Nanobody mutants against a copper-binding protein

The target is a copper-binding protein: MINTIQAHVIGASRYSMDNGVKGAKVTIMQPSAQDNENQLGNQVSTMSAPYEILDQLHAFAPHMPCPLELDIEFRASGGKATMHVLAARKPSATGGQQQPASNGDKK

The starting nanobody, numbered sequentially along the chain, is: EVQLVESGGGLVQAGGSLRLSCVASGITIKNHWIAWYRQPPGNERDWVATIFGEYIFYADSVKGRFTVSRDNAKNTLYLQMNSLEPEDTATYYCWDFINKIWGQGTLVTVSS

A model of the two together, with the target as the first chain:
């Protein structure tokens, strides 16, 4: 399942271990909601990614933090859930369209 | 301390509906990536849906039948499950991607 978001990417790193295990991490930020009295500035989230994601991100590095369109998956493994970045690219004109949020009516 | 508490599970016949709740404490739920996962008997946990800000994503298996909503005043996430099928039988969990915690889970059983 592929889900597309637009997010400000702060950076990314990758690792390659002697036993052949390799991967990457992509770090994004999102502004705090305007009405959140208990939080200021931006929230940071780290997502896992394939080792090769840095090849897609390399051209954007001089501009980071910058908005990118990310394809992501939500995974479960080893008793934990993770977000995993599959691809990154320039934002589209529509800003990486997603389904509208459904909000409960609190009255 | 950050805590997530699910409720609303139960026994329902196929075609029925249930609404699950995930009450959060120690965080402001609207500012977190929060997800519903489910664990069918004898299986791994599967992703169901995720909400963050304006983003809401659903697994293909539940799209069109399940709806996520959030009540910010109650700091509560909801999962409205319609047109339930026996394959939806599982323990349902919420997960916070920032603090990396699960709730205790709530069991949903869908009988044929």
């Amino acid at each position: 399942m592929i889900n597309t978001i637009q997010a400000h990417v702060i950076g990314a790193s990758r690792y390659s271990m002697d036993n052949g295990v390799k991967g990457a991490k992509v770090t994004i930020m999102q502004p705090s909601a305007q009405d959140n009295e208990n939080q200021l500035g931006n929230q940071v989230s780290t997502m896992s990614a394939p080792y090769e994601i840095l090849d897609q991100l390399h051209a954007f590095a001089p501009h980071m933090p910058c908005p990118l369109e990310l394809d992501i998956e939500f995974r479960a493994s080893g008793g934990k859930a993770t977000m995993h970045v599959l691809a990154a690219r320039k934002p589209s004109a529509t800003g990486g369209q997603q389904q509208p949020a459904s909000n409960g009516d609190k009255k | 301390e950050v805590q997530l508490v699910e409720s609303g599970g139960g026994l329902v016949q196929a075609g029925g509906s249930l609404r699950l709740s995930c009450v959060a404490s120690g965080i402001t739920i609207k500012n977190h990536w929060i997800a519903w996962y489910r664990q069918p008997p004898g299986n791994e946990r599967d992703w169901v849906a995720t909400i963050f800000g304006e983003y809401i994503f659903y697994a293909d298996s539940v799209k069109g039948r399940f709806t996520v909503s959030r009540d910010n005043a109650k700091n509560t996430l909801y999962l409205q499950m319609n047109s339930l099928e026996p394959e939806d039988t599982a323990t349902y969990y919420c997960w916070d991607f920032i603090n990396k915690i699960w709730g205790q889970g709530t069991l949903v059983t869908v009988s044929s």

All structures and binding effects here are computed, not measured.

The first mutant combines T28→H in the binder's CDR1 with I98→N in CDR3, where the old residues only graze the target's N36 and Q43, respectively. Compared with the starting design, it produces equivalent predicted binding and is not kept. H28 brushes the target's D35, and N98 hydrogen bonds to its S45. An exposed hydrogen bond may gain little, since water offers much the same.

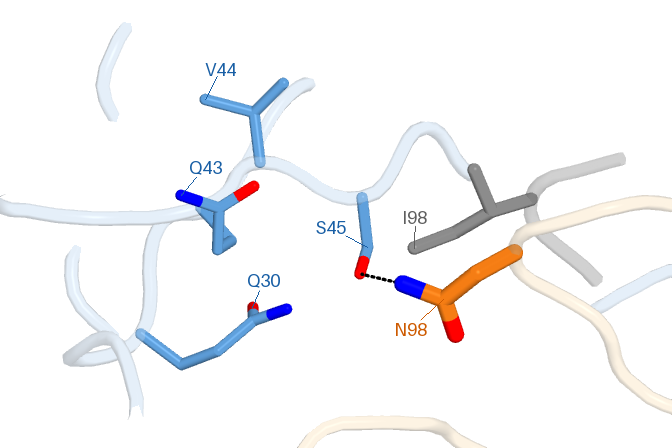
I98→N near the target's Q43, V44 and S45, with the old side chain gray, the new one orange and the target's residues blue. Each close-up shows one of several predicted models, with close polar atoms joined by dashes; the discussion ignores those that don't recur across predictions.

The next mutant repeats T28→H and I98→N and adds F52→N and N99→R. The binder's F52, in CDR2, rests on the target's Q30, while N99 has no stable partner. In this binder, the set boosts predicted binding, and all four mutations are carried forward. H28, N52 and N98 only skim the target's N36, Q30 and S45, and R99 stays free. The added pair presumably matters, but the contacts do not show why.

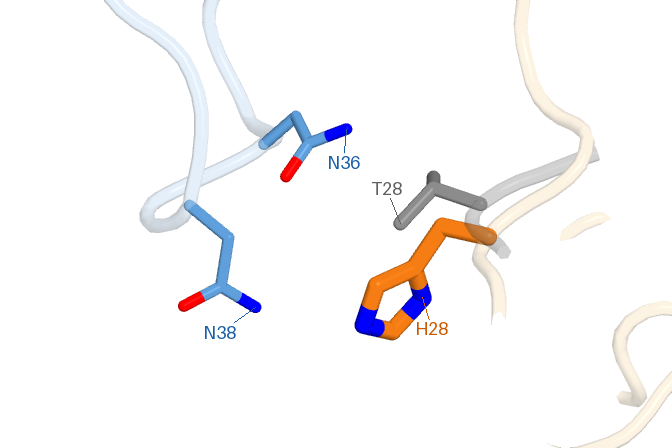
T28→H near the target's N36 and N38.

Y55→S and F97→M replace two aromatic residues. Y55, in CDR2, lies on the target's I5 and hydrogen bonds to its Q6 backbone, while F97, in CDR3, sits against the target's F74, A81, T82 and M83. The predicted outcome is a large loss of binding. The pose shifts, S55 loses touch with the target, and M97 retains only M83. The binder's W95 and W102 also leave the target's K80. Lost nonpolar packing is a likely cause, though either mutation could be responsible.

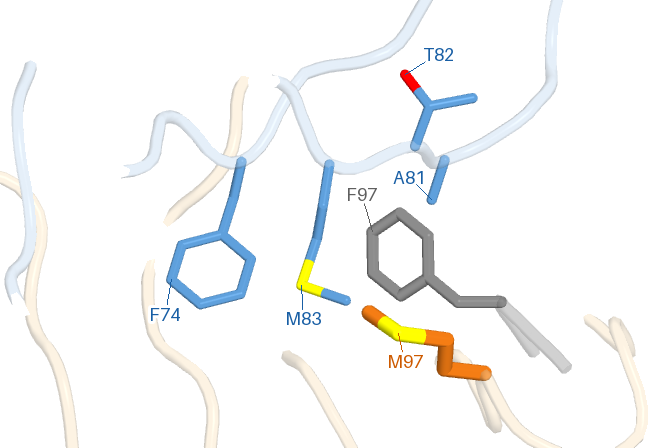
F97→M near the target's F74, A81, T82 and M83.

G53→L adds a side chain at a CDR2 position with no lasting contact, and F97→W enlarges the ring on the target's F74 and A81 to M83. Benchmarked against the best design so far, this mutant ranks lower for predicted binding. L53 grazes the target's K106 and K107. W97 keeps the old partners, but the binder's W95 and W102 again lose the target's K80. The bigger ring may displace its neighbors, or the loop may need its glycine.

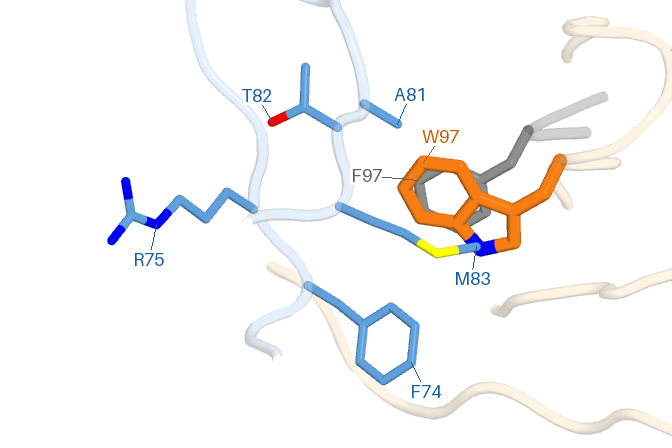
F97→W near the target's F74, A81, T82 and M83.

F97→K, on its own, puts a charge where the ring meets the target's F74 and M83. Honestly, this mutant looks like a big step backward in predicted binding. No reliable pose emerges, so its contacts cannot be read. Burying a lysine in a largely nonpolar patch probably costs too much.

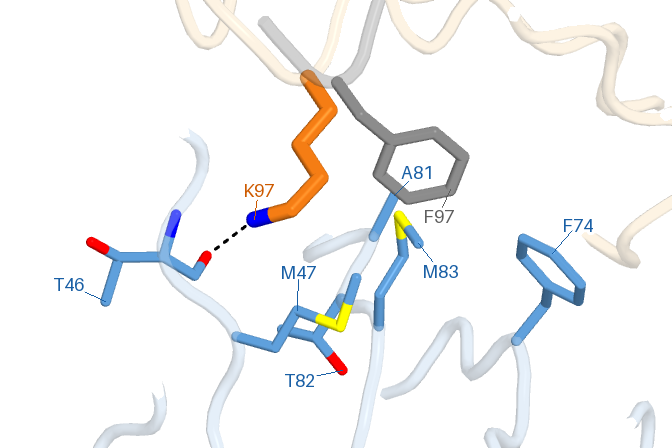
F97→K with the target's F74, A81, T82 and M83.

Y55→H shrinks the ring that touches the target's I5 and Q6 backbone. Compared with the best design so far, it produces looser predicted binding. Like serine, histidine finds no lasting contact here, perhaps because both are too polar to settle on the target.

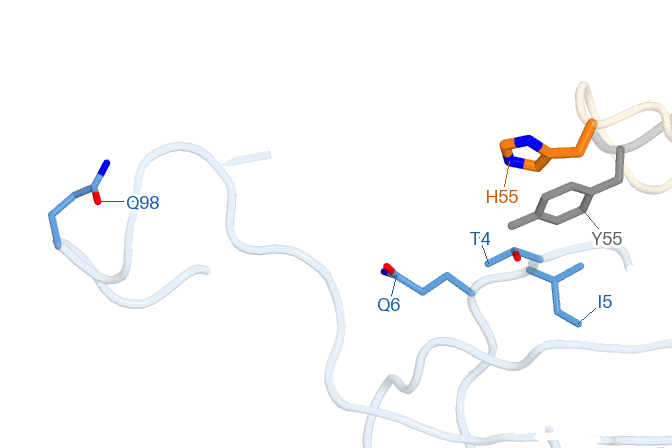
Y55→H near the target's I5 and Q6.

H32→Q changes a CDR1 residue that skims the target's Q39, and F57→L changes a CDR2 residue lying on its N3, I5 and F74. In this binder, the pair boosts predicted binding, and both mutations are kept. Q32 lightly touches the target's Q30 and Q39, and L57 holds N3 and F74 but releases I5. The binder's W33 and W47 gain the target's I28 and M1, respectively, and N98 hydrogen bonds to the target's V44 backbone. The smaller leucine may let the surfaces settle together, although its effect is not isolated.

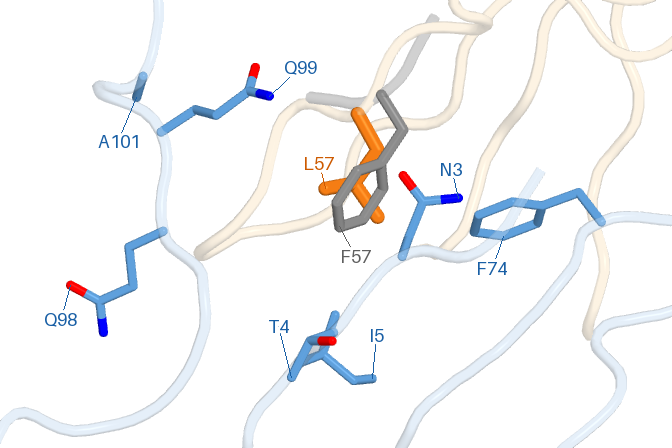
F57→L near the target's N3, I5 and F74.

Y55→L removes a tyrosine that now rests on the target's I5 and Q98 and still bonds to its Q6 backbone. The predicted outcome is a gain in binding, and this becomes the best design so far. The pose shifts, L55 lies against the target's Q97 and Q98, and the binder's N52 gains a hydrogen bond to the target's Q30. Leucine seems to supply nonpolar contact that serine and histidine could not, and the new seating may repay the lost bond.

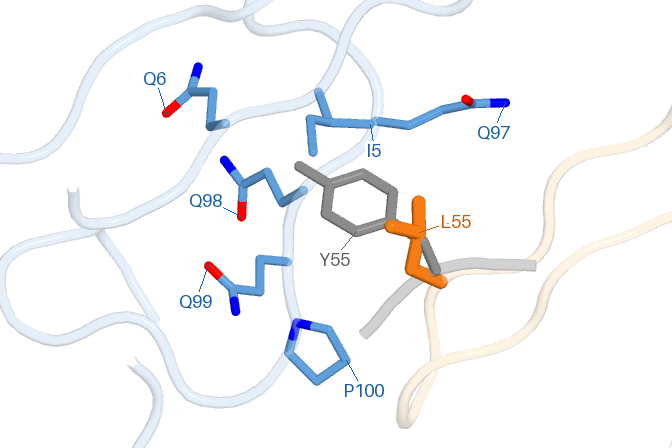
Y55→L near the target's I5, Q6, Q97 and Q98.

F97→L tries the same side chain in place of the ring on the target's F74, A81, T82 and M83. Benchmarked against the best design so far, it ranks lower for predicted binding. L97 reaches only M83, and the binder's W95 and W102 come off the target's K80. Nonpolar character alone is apparently not enough to fill this site.

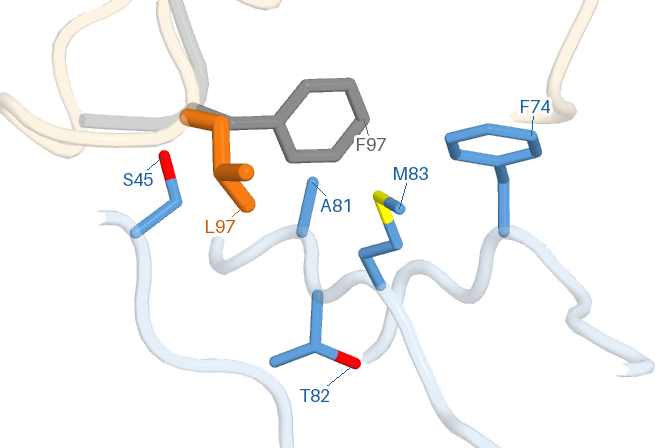
F97→L near the target's F74, A81, T82 and M83.

N31→L comes paired with G53→S. The binder's N31, in CDR1, touches the target's A33 and bonds through its backbone to the target's Q30, while G53 grazes the target's P100. The mutant looks like a step backward in predicted binding. The pose shifts, and S53 bonds to the target's P31 backbone and takes over A33, leaving L31 just brushing the target's Q39. The new CDR2 contacts seem not to make up for those lost in CDR1.

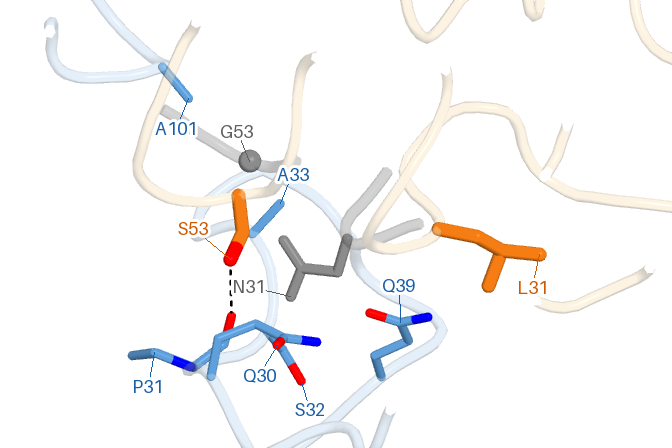
N31→L and G53→S near the target's Q30, P31, A33 and Q39, with the old binder laid onto the new pose.

L57→M lengthens the side chain on the target's N3, F74 and Q97. Compared with the best design so far, it produces equivalent predicted binding, and leucine stays. M57 swaps the target's Q97 for I5, probably an even trade between nonpolar side chains of similar size.

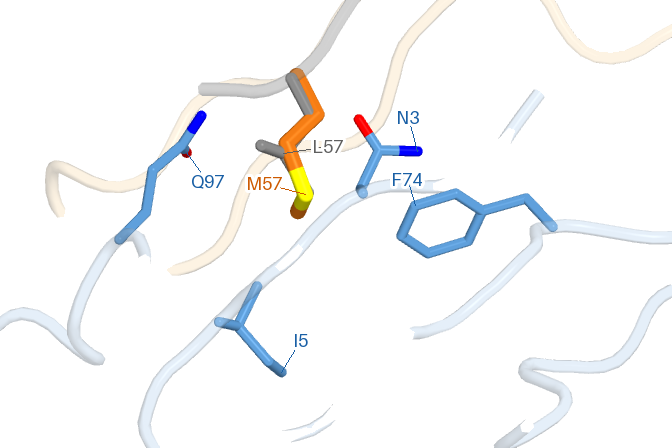
L57→M near the target's N3, I5, F74 and Q97.

Y58→H alters a CDR2 residue that skims the target's M1 and N3, and F97→V shortens the side chain on its F74 and A81 to M83. In this binder, the pair reduces predicted binding. H58 grazes N3, V97 keeps only M83, and the binder's W95 and W102 lose their hydrogen bonds to the target's A81 and G79 backbone. The resemblance to F97→L points to the valine, without clearing Y58→H.

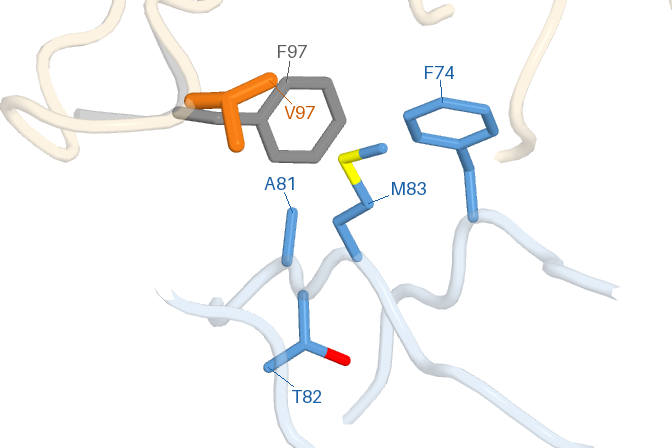
F97→V near the target's F74, A81, T82 and M83.

L57→F restores the original ring beside the target's N3, F74 and Q97, while N98→T replaces a residue that hydrogen bonds to the target's S45 and V44 backbone. The predicted outcome is a large loss of binding. F57 trades the target's Q97 for I5, T98 makes no stable contact, and the binder's W33 loses the target's I28. Threonine may be too short for asparagine's bonds, and the ring may undo the earlier settling.

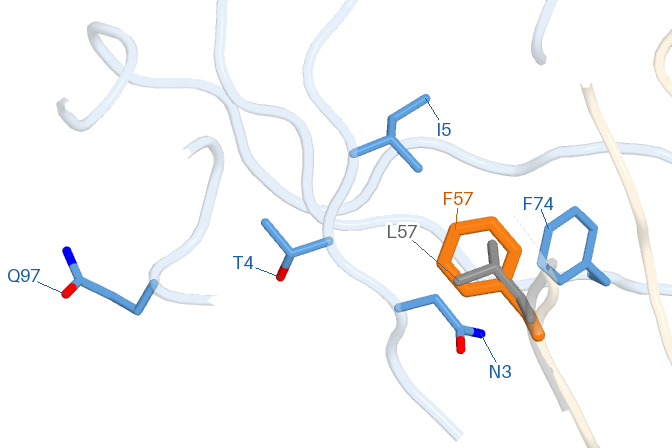
L57→F near the target's N3, I5, F74 and Q97.

Q32→H reverts a residue that grazes the target's Q39, and N52→G removes a side chain that bonds to its Q30 and rests on its P100. Benchmarked against the best design so far, the mutant ranks lower for predicted binding. H32 has no lasting partner, and G52 only brushes Q30. Losing the asparagine's contacts is a plausible cause, though the mutations are not tested apart.

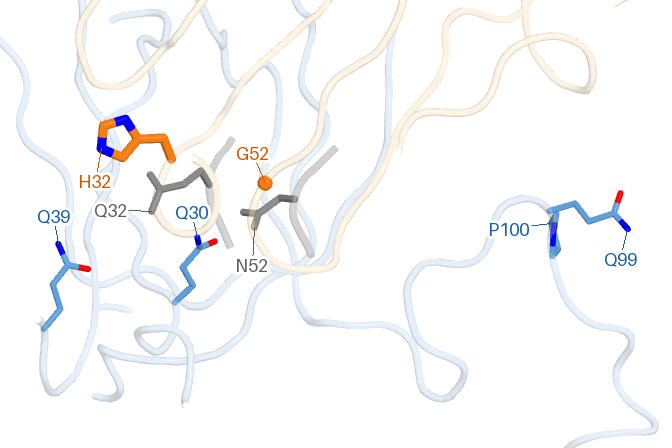
N52→G and Q32→H near the target's Q30, Q39 and P100.

R99→H changes a CDR3 residue in faint contact with the target's Q39. Honestly, this mutant looks like a wash in predicted binding, and arginine stays. H99 makes no steady contact, suggesting that this position contributes little directly.

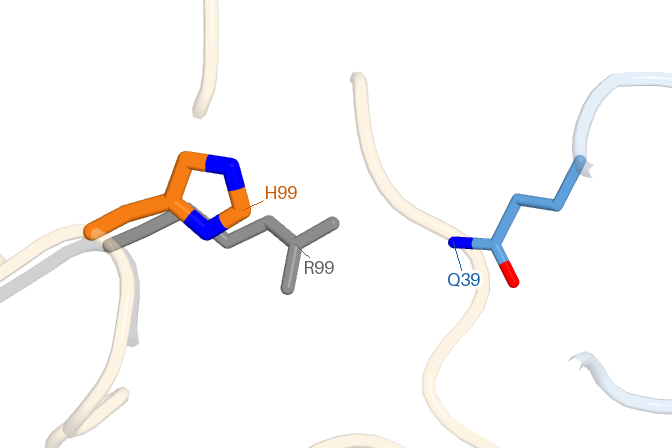
R99→H near the target's Q39.

T50→Y, G53→L, E54→V and N98→L come together. In CDR2, T50 touches the target's F74, and G53 and E54 skim its P100, while N98 in CDR3 bonds to its V44 and S45. Compared with the best design so far, the set produces much looser predicted binding. Y50 adds the target's M83, L53 touches nothing steadily, and V54 grazes the target's Q97. L98 still lies on S45, but its side chain cannot hydrogen bond. That loss and crowding in CDR2 could both contribute.

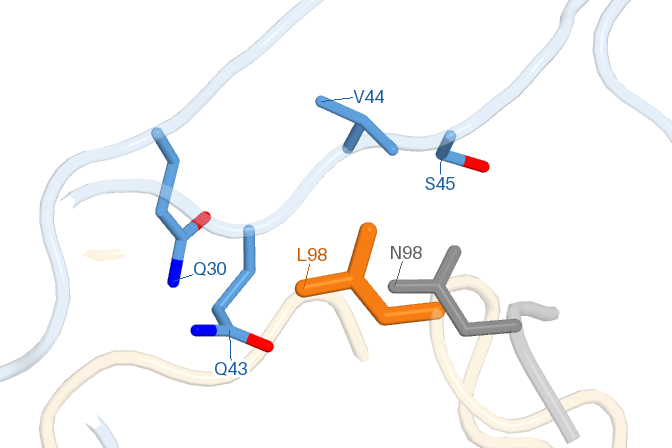
N98→L near the target's V44 and S45.

G53→S now appears alone, at the glycine that skims the target's P100. In this binder, it reduces predicted binding. S53 finds no stable partner, and the binder's N52 loses its bond to the target's Q30. Every mutant with a side chain here fares worse, so the loop may need a backbone shape that glycine adopts most easily.

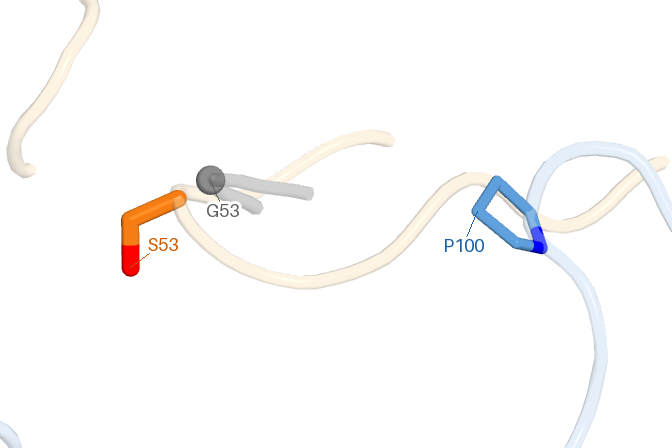
G53→S near the target's P100.

W33→T and N52→L replace two hydrogen-bonding partners of the target's Q30. W33, in CDR1, also covers the target's I28 and M83, and N52 touches its P100. The predicted outcome is a large loss of binding. The pose shifts, T33 bonds to the target's S45 while keeping M83, and L52 moves onto I28, Q30 and M83. The binder's K30 and N31 both leave the target's A33. Leucine seems to fill part of the tryptophan's space, at the cost of CDR1's seating.

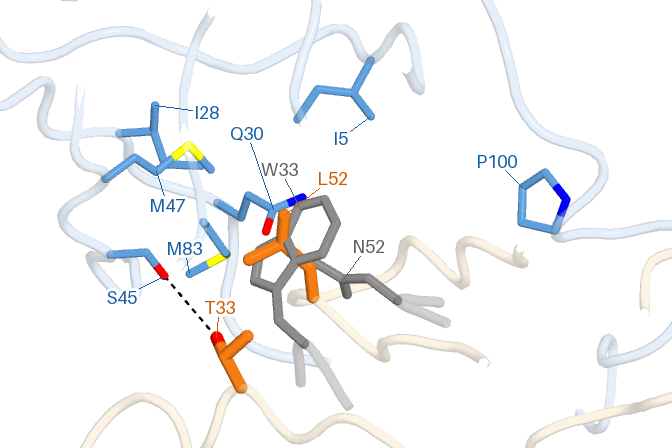
W33→T and N52→L near the target's I28, Q30, S45 and M83.

The best design overall carries T28→H, H32→Q, F52→N, Y55→L, F57→L, I98→N and N99→R. It ranks far above the start for predicted binding, and its interface is modelled with confidence.

Its sequence is: EVQLVESGGGLVQAGGSLRLSCVASGIHIKNQWIAWYRQPPGNERDWVATINGELILYADSVKGRFTVSRDNAKNTLYLQMNSLEPEDTATYYCWDFNRKIWGQGTLVTVSS

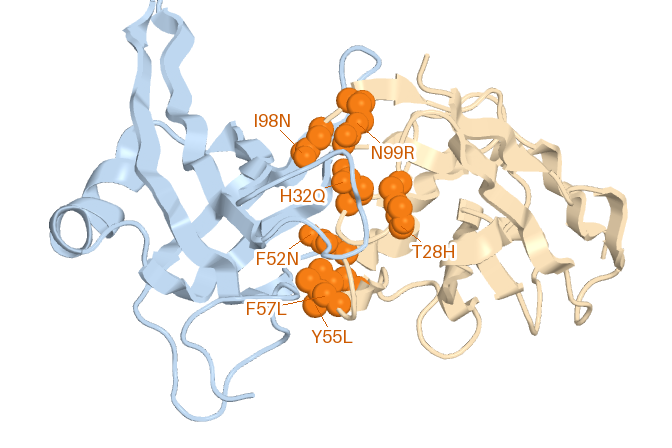
The final complex, with the target pale blue, the binder pale orange and the side chains that differ from the start as orange spheres.

The predictions favor phenylalanine at binder position 97, against the target's F74 and A81 to M83. Smaller, larger and charged replacements all appear only in weaker-ranked mutants. Nearby, the binder's framework Y37 and W102 and its CDR3 W95, none of them varied, lie along the target's strand residues and bond to the backbone of R75, G79 and A81, respectively. The binder's W33 adds a broad ring over the target's I28 and M83.

Around this core, the predictions favor polar partners for polar groups: binder N31 and N52 at the target's Q30, and binder N98 at its V44 backbone and S45, though the evidence comes from combined mutations. CDR2 does best with glycine at 53, leucine at 55, and leucine or methionine at 57, while position 99 in CDR3 appears tolerant. The main things to avoid are a charge at 97, a side chain at 53, a small polar residue at 55, and changes that pull the binder's W95 and W102 off the target's G79 to A81.